# Designing a minibinder against a YdhG-like domain

A binder for this site has to cover exposed aromatic side chains while also accommodating the charged and polar groups around them. The target is a YdhG-like domain-containing protein from Micrococcales, possibly a single domain of it, and the binder is a helical miniprotein of 89 residues. All structures and binding outcomes here are computed predictions, with no measured affinities behind them.

Target sequence: MVEAGASQTDVDHFVAALAQGWQREACARLLTDTRATPGLAEHLKWGQPYFSHAGAAVTKWFCANDWVNVYFFRGRELPDPALLFASSNNERMLTVKVTADLDLDRRAFRELVRAAAALAGRTSAAN

Starting binder: MTLEESKKKHIEAAAEVIKKNPNLSDDKKLGLALFYSEIFGFDYEEFKKNFGPYFPNMSREEIEKRAKKLAKKMDLEELDKLKDKYNKQ

Here is the predicted structure of the unmutated complex.
């Protein structure tokens, strides 16, 4: 871990601007749990949160009216013992689909993000 | 930015890639349109409103038939790069 941050980011502003209360609360938890993995860069890409590590994509969110999809670009390569990923036929990327009624296992989600970041770091030339 | 503004921005960016990319295959163009339609929960009428003009010779049945195959190969990182390339020029 390089540094603990307290400053507001574009992603913080995105979450605060969500009109639906359930979505703001869910995204606030997702953000906290994503940030539990050190070293992630955060941006908005096309108005949706995007997270990277060592220059490589880790996750991207898509907030729609009835859900928040958290895409893991290399989800098929990640262990998912808590079965967080939604069913998919995609060969590489997988999604955690968050709805108003979902009680997401937050510890498992943090572990999934940590593994995704580690995977992204292994493909970086910076090693 | 609001959620609706973000959705509109994504849809418009996808449409620009579809309109302006002579080298992008029809499958890639349709895959991009279908991906964002699924993400934002579009039914067929919403898909047609937002993307229909770019696929004038493709029936609903053909779109639905190809959607399953295209979802299998969808690569969000590639789509983001395409949007960046054709919406920053």
């Amino acid at each position: 871990m390089v540094e603990a941050g307290a400053s507001q980011t574009d992603v913080d502003h995105f979450v605060a601007a969500l009109a639906q209360g359930w979505q703001r609360e869910a995204c606030a938890r997702l953000l906290t749990d994503t940030r539990a993995t050190p070293g992630l860069a955060e941006h908005l890409k096309w108005g949706q949160p995007y997270f990277s590590h060592a220059g490589a994509a880790v996750t991207k969110w898509f907030c729609a009216n009835d859900w928040v999809n958290v895409y893991f670009f290399r989800g098929r390569e990640l262990p998912d013992p808590a079965l967080l990923f939604a069913s998919s036929n995609n060969e590489r990327m997988l999604t955690v689909k968050v709805t108003a009624d979902l009680d997401l296992d937050r510890r498992a989600f943090r572990e999934l993000v940590r593994a995704a970041a580690a995977l992204a770091g292994r493909t970086s030339a910076a090693n | 930015m609001t959620l609706e503004e973000s959705k509109k921005k994504h849809i418009e960016a996808a449409a620009e890639v579809i309109k302006k990319n002579p080298n992008l295959s029809d499958d890639k163009k349709l895959g991009l349109a279908l991906f964002y339609s699924e993400i934002f929960g579009f039914d067929y009428e919403e898909f047609k409103k937002n993307f229909g003009p770019y696929f004038p010779n493709m029936s609903r049945e053909e779109i639905e038939k190809r959607a399953k195959k295209l979802a299998k190969k969808m690569d969000l990182e590639e789509l983001d790069k395409l949007k960046d390339k054709y919406n920053k020029q």

Every mutation is in the binder. Each variant is made from the running best and compared with it, beginning with the starting design.

## 1. p.Lys83Arg

With p.Lys83Arg, in helix 5, predicted binding is weaker. The original lysine lies against target Trp46, close to the like charge of target Lys60. Arginine keeps that charge on a bulkier group, which may aggravate the mismatch, though the variant has no reliable pose to confirm it.

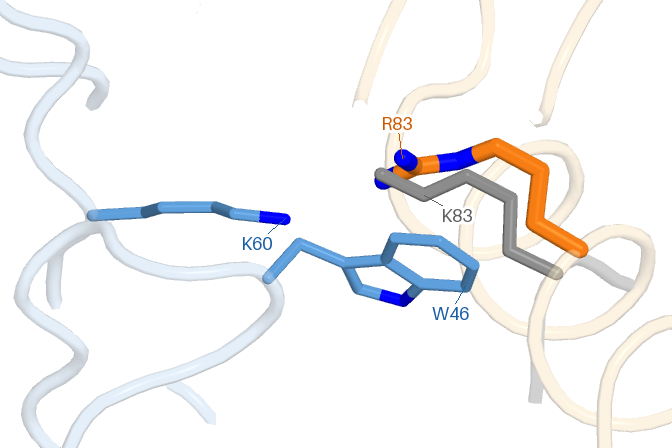
Binder p.Lys83Arg near target Trp46 and Lys60, with the old side chain gray, the new one orange and target residues blue. These views use one predicted model apiece and draw its polar contacts as dashes; the description keeps to bonds found in a majority of the models.

## 2. p.Lys72Leu

The helix 4 mutation p.Lys72Leu gives a far poorer predicted binder. Lys72 rests against target Asn89 and Glu91 and shares a backbone hydrogen bond with Glu91. Leucine could in principle keep that bond, but no dependable complex emerges, so a branched hydrocarbon probably suits this polar loop badly.

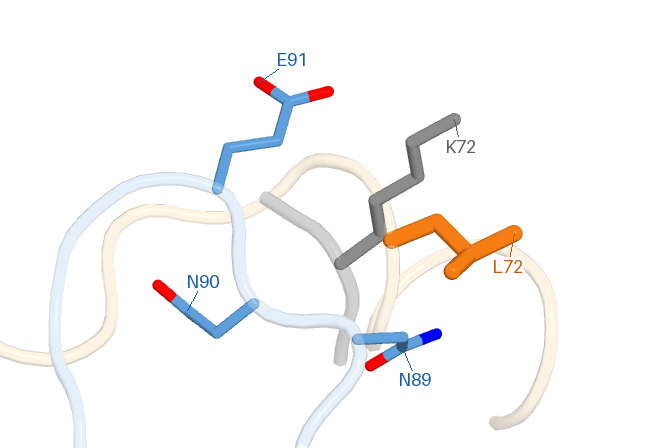
Binder p.Lys72Leu by target Asn89, Asn90 and Glu91, overlaid on the earlier pose.

## 3. p.Asn87Trp

Predicted binding is essentially unchanged by p.Asn87Trp, in the binder's final loop. Both side chains touch target Trp46. Elsewhere, binder Met1, His10 and Phe35 lose contact with target Gly47, Gln48 and Met93, respectively, which may offset any benefit from the larger ring. The mutation is not kept.

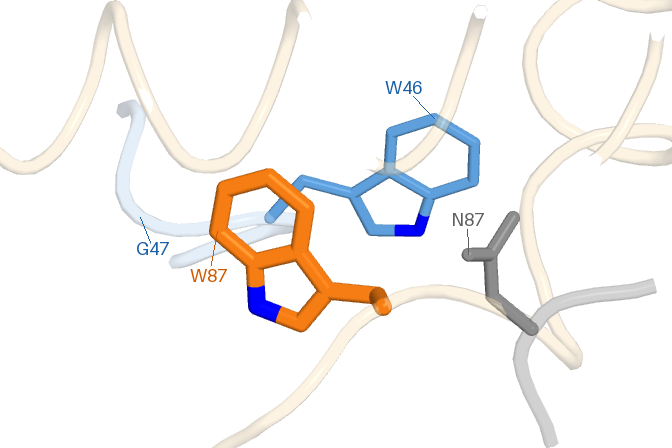
Binder p.Asn87Trp beside target Trp46 and Gly47, with the old binder overlaid on the new pose.

## 4. p.Lys68Gln

By the model, p.Lys68Gln in helix 4 is less likely to bind. Lys68 hydrogen-bonds to target Asn89 through its backbone, which glutamine also has. The variant's placement is uncertain, and the old contact does not explain the decline.

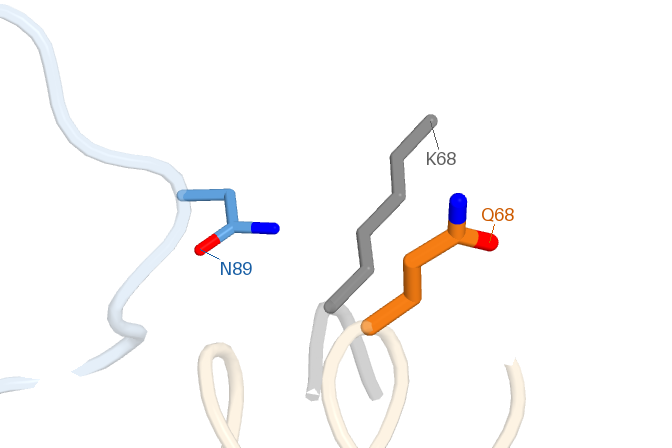
Binder p.Lys68Gln next to target Asn89.

## 5. p.Phe35Leu, p.Gly41Arg and p.Asp75Glu

Together, p.Phe35Leu, p.Gly41Arg and p.Asp75Glu are far inferior by the score, with no trustworthy pose. In helix 2, Phe35 sits against target Tyr71 and Met93, while loop residues Gly41 and Asp75 only graze target Trp67 and Arg92, respectively. Losing the aromatic ring is a plausible cause, but so is replacing a flexible loop glycine, and the effects cannot be separated.

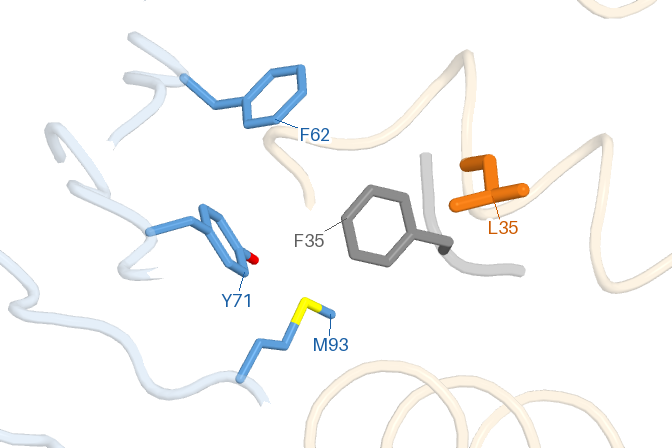
Binder p.Phe35Leu near target Phe62, Tyr71 and Met93, overlaid on the earlier pose.

## 6. p.Ser6Gly

Predicted binding weakens with p.Ser6Gly in helix 1. Ser6 nestles against target Gly47 and hydrogen-bonds to Gln48 and to the backbone of Trp46 and Gly47. The glycine variant cannot be placed with confidence. Removing the hydroxyl probably costs hydrogen bonding, and glycine may also loosen the helix.

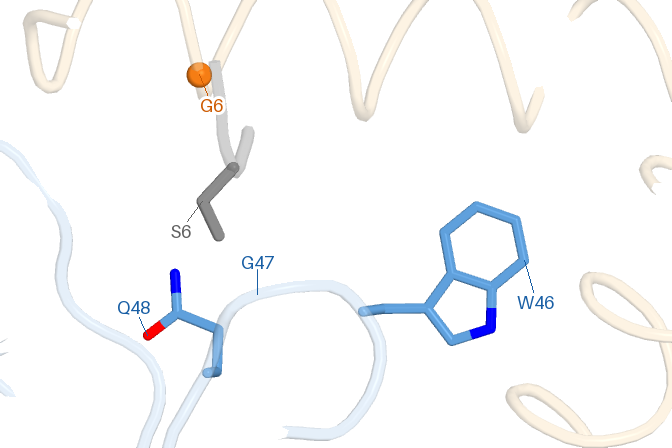
Binder p.Ser6Gly beside target Trp46, Gly47 and Gln48.

## 7. p.Met1Asp, p.Glu4Asp and p.Leu76Gln

The combination of p.Met1Asp, p.Glu4Asp and p.Leu76Gln is a much poorer predicted binder, lacking a reliable pose. Met1 touches target Gly47, and Glu4 in helix 1 hardly reaches target Asn65. Leu76, in helix 5, is surrounded by target Lys60, Phe62, Tyr71, Phe73 and Met93. A polar amide in that largely hydrophobic patch is the leading suspect, although it is not tested alone.

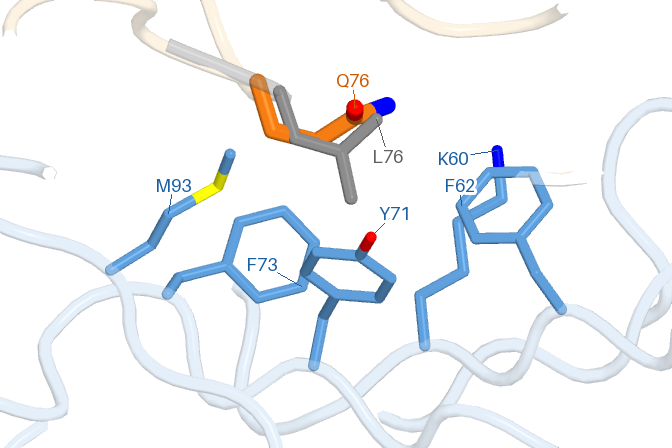
Binder p.Leu76Gln among target Lys60, Phe62, Tyr71, Phe73 and Met93, overlaid on the earlier pose.

## 8. p.His10Arg

The model rates p.His10Arg, in helix 1, as much less likely to bind. His10 hydrogen-bonds to the backbone of target Trp46 and fits against Trp46, Gln48 and Phe62. Arginine yields no convincing complex. It may be too long for this space, and it brings positive charge toward the target's lysines.

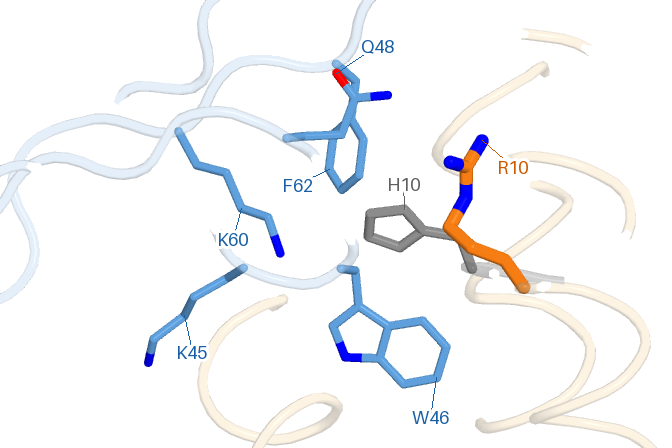
Binder p.His10Arg near target Lys45, Trp46, Gln48, Lys60 and Phe62.

## 9. p.Met74Ser

For p.Met74Ser, predicted binding is far weaker. Met74, in the loop between helices 4 and 5, leans on target Met93 and hydrogen-bonds through its backbone to target Asn90. The variant's pose is unresolved, but serine is probably too small and polar to supply the same packing or support the loop.

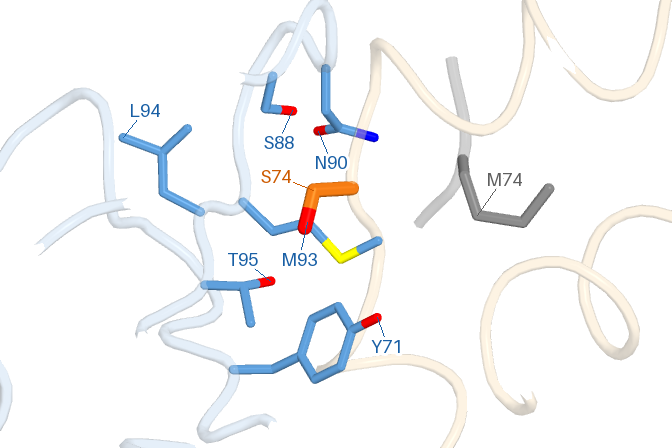
Binder p.Met74Ser near target Tyr71, Asn90 and Met93, overlaid on the earlier pose.

## 10. p.Asp75Tyr, p.Leu76Tyr and p.Asp84Asn

A variant carrying p.Asp75Tyr, p.Leu76Tyr and p.Asp84Asn is far inferior by the score and has no dependable pose. Asp75 only brushes target Arg92, whereas Leu76 occupies the aromatic patch, where tyrosine may be too large. Asp84, in helix 5, forms a salt bridge with target Lys45 and a hydrogen bond with Trp46, and neutral asparagine cannot supply the charge pairing. Any of these mutations could contribute.

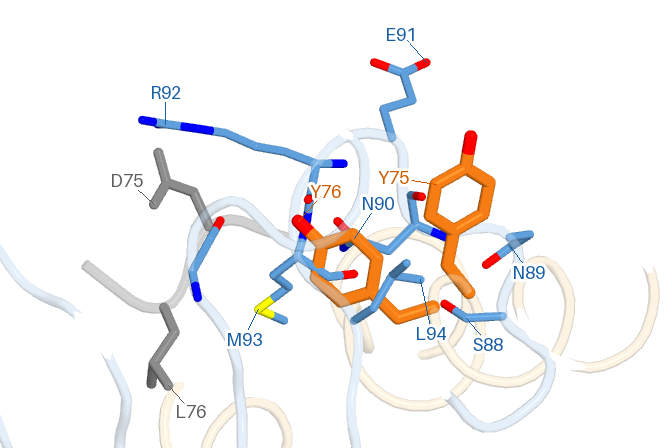
Binder p.Leu76Tyr and p.Asp75Tyr near target Phe73, Arg92 and Met93, overlaid on the earlier pose.

## 11. p.His10Asn

With p.His10Asn, the design is a better predicted binder and becomes the running best. Asparagine keeps the hydrogen bond to the target Trp46 backbone but gives up histidine's packing against Trp46, Gln48 and Phe62. Binder Met74 also loses touch with target Met93. The lost contacts do not explain a gain, but alongside the arginine result they suggest that a compact hydrogen-bonding group matters more here than filling space.

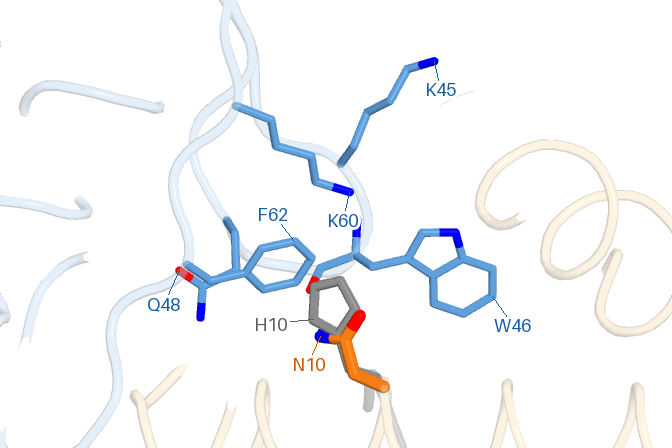
Binder p.His10Asn near target Lys45, Trp46, Gln48, Lys60 and Phe62.

## 12. p.Glu38Val

Predicted binding is much weaker after p.Glu38Val in helix 2, and no reliable pose is found. Glu38 makes only glancing contact with target Trp67, so the interface offers little explanation. Valine's low helix propensity or the lost charge might disturb the binder itself.

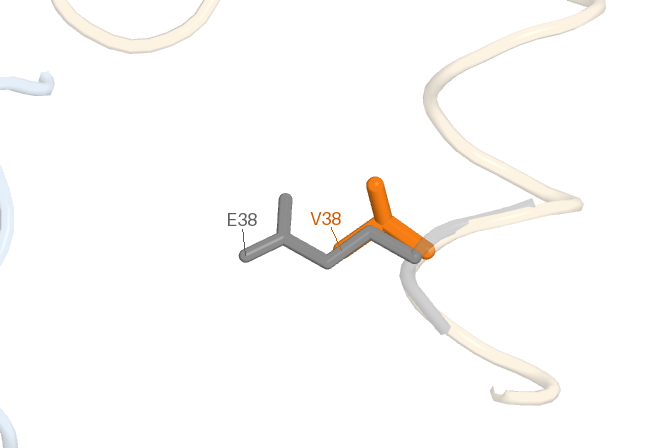
Binder p.Glu38Val overlaid on the earlier pose, with no target residue close enough to draw.

## 13. p.Phe35His

The mutation p.Phe35His makes the design far less likely to bind, by the model. Histidine still meets target Tyr71 but loses phenylalanine's contact with Met93. A smaller, more polar ring seems a poor match for this surface. The leucine in variant 5 is consistent with a preference for phenylalanine, though other mutations accompany it.

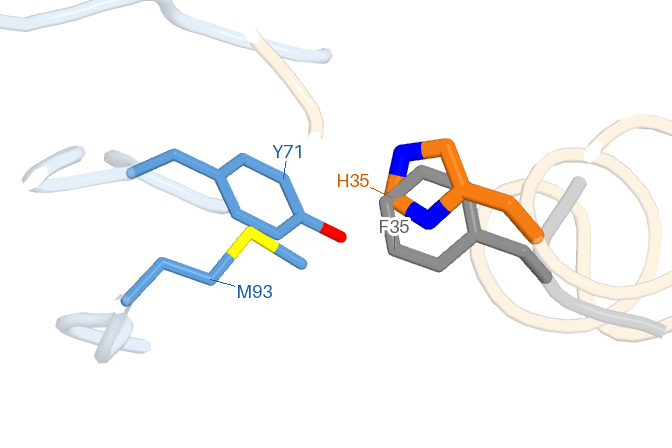
Binder p.Phe35His beside target Tyr71 and Met93.

## 14. p.Lys9Leu

Introducing p.Lys9Leu into helix 1 makes predicted binding stronger, and it joins Asn10 in the running best. Lysine and leucine both lie against target Trp46, so the partner is the same. Leucine probably offers the indole ring a better nonpolar surface, with no charged group to keep hydrated.

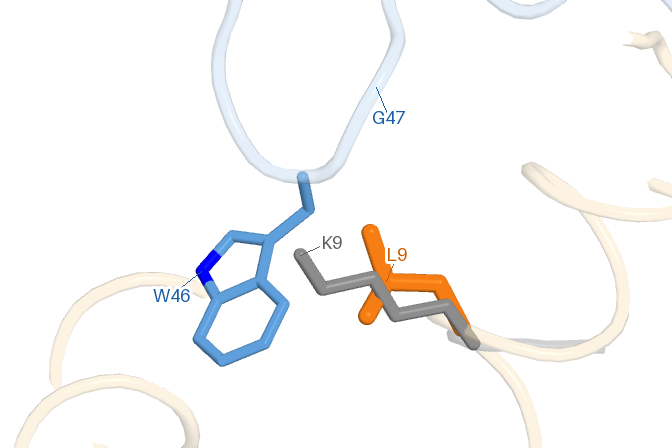
Binder p.Lys9Leu beside target Trp46 and Gly47.

## 15. p.Ser6Trp

By the score, p.Ser6Trp is far inferior. Tryptophan touches target Gly47 but loses serine's hydrogen bonds to the Gly47 backbone and Gln48. Further away, binder Phe35 leaves target Tyr71 and Met93, and binder Ile39 trades its backbone hydrogen bond to target Trp67 for packing. The bulky ring appears to shift the binder. Since glycine also fares worse, this position seems to need both small size and a polar group.

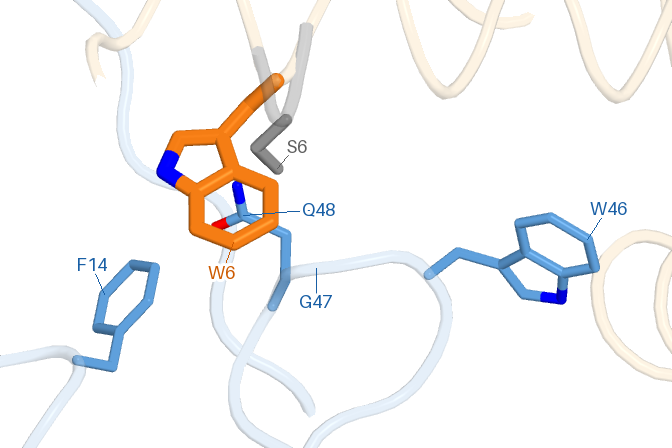
Binder p.Ser6Trp among target Phe14, Trp46, Gly47 and Gln48.

## 16. p.Ile39Val, p.Asp80Glu and p.Lys83Met

Combining p.Ile39Val, p.Asp80Glu and p.Lys83Met produces a better predicted binder, and all three enter the running best. In helix 2, Val39 retains isoleucine's contact with target Phe62 and backbone hydrogen bond to Trp67, and also touches Tyr71. In helix 5, the longer Glu80 preserves the salt bridge to target Lys60 and reaches Lys45. Met83 still covers target Trp46 but no longer puts a positive charge near Lys60.

Elsewhere, binder Asn10, Phe35 and Met74 gain packing against target Trp46, Phe62 and Met93, respectively, while binder Lys68 loses its hydrogen bond to target Asn89. Relief of repulsion at position 83 would fit the arginine result in variant 1, but no single mutation can take the credit.

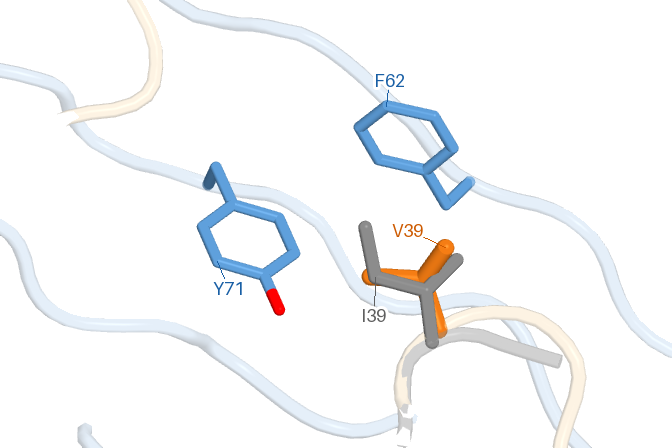
Binder p.Ile39Val beside target Phe62 and Tyr71.

## 17. p.Glu4Arg

With p.Glu4Arg, predicted binding stays about level, and the running best keeps its glutamate. Neither side chain holds a persistent contact with the target, which probably explains why the charge reversal is tolerated. Binder Asn10 stops packing against target Trp46, with no evident net cost.

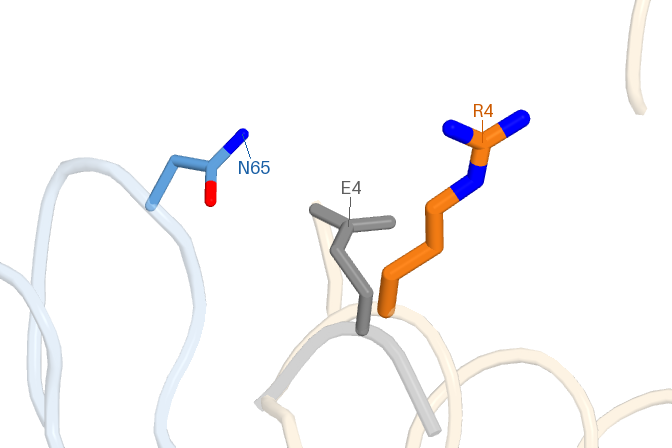
Binder p.Glu4Arg near target Asn65.

## 18. p.Asn10Arg

The p.Asn10Arg variant is a far poorer predicted binder. Asparagine's packing and backbone-directed hydrogen bond at target Trp46 give way to an arginine that touches Phe62 and approaches positively charged Lys60. Binder Glu80 shifts its packing from target Lys45 to Lys60, Val39 loses target Tyr71, and Asp84 loses its hydrogen bond to target Trp46. This supports the reading of variant 8 that a long cation disrupts this region.

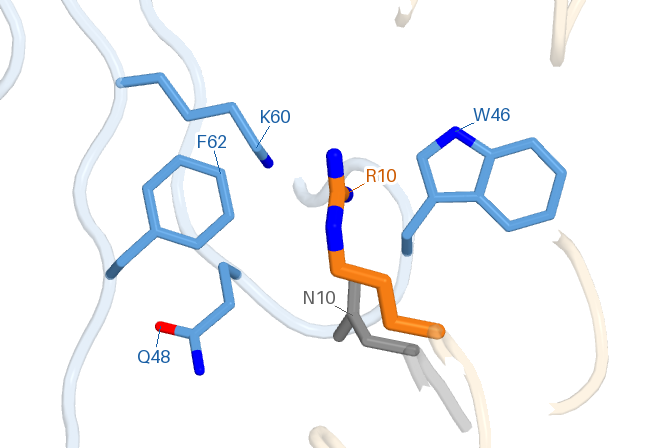
Binder p.Asn10Arg among target Trp46, Gln48, Lys60 and Phe62.

## The resulting design

The overall best is variant 16, carrying p.Lys9Leu, p.His10Asn, p.Ile39Val, p.Asp80Glu and p.Lys83Met. Its predicted binding is far stronger than the starting design's, and the interface is modelled with confidence.

Final binder: MTLEESKKLNIEAAAEVIKKNPNLSDDKKLGLALFYSEVFGFDYEEFKKNFGPYFPNMSREEIEKRAKKLAKKMDLEELEKLMDKYNKQ

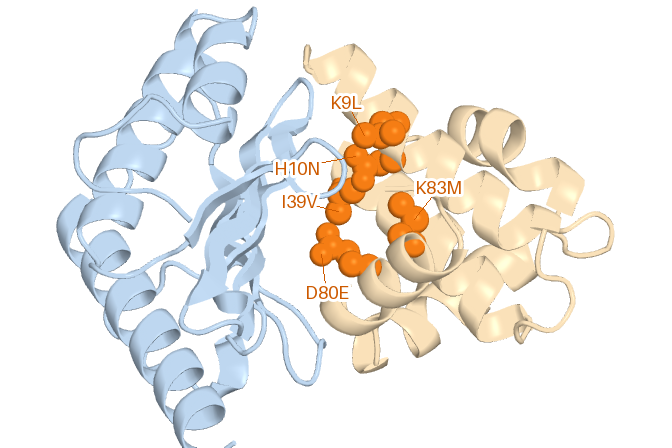
The whole final complex, with the target pale blue, the binder pale orange and side chains that differ from the start as orange spheres.

## What this target wants from a binder

The predictions favor nonpolar cover for target Trp46, supplied by binder Leu9, Ala13 and Met83, with the clearest evidence for leucine at position 9. Along the target's Trp46 to Gln48 stretch, they favor small hydrogen-bonding side chains, namely binder Ser6 and Asn10.

Target Phe62, Tyr71, Phe73 and Met93 form a hydrophobic surface that binder Phe35, Val39, Met74 and Leu76 cover between them. Target Lys60 and Lys45 pair with acids at binder positions 80 and 84. The evidence for positions 39, 76, 80 and 84, and for Met83, rests on modelled contacts and combined mutations. The target's Asn89 to Arg92 loop is met by backbone hydrogen bonds and by salt bridges from binder Lys73 and Asp75, and the model prefers lysine to leucine at position 72.

The predictions argue against arginine at binder positions 10 and 83, glycine or tryptophan at 6, and smaller polar replacements for Phe35 and Met74. They also favor keeping Glu38 and Lys68, even though their contacts do not show why.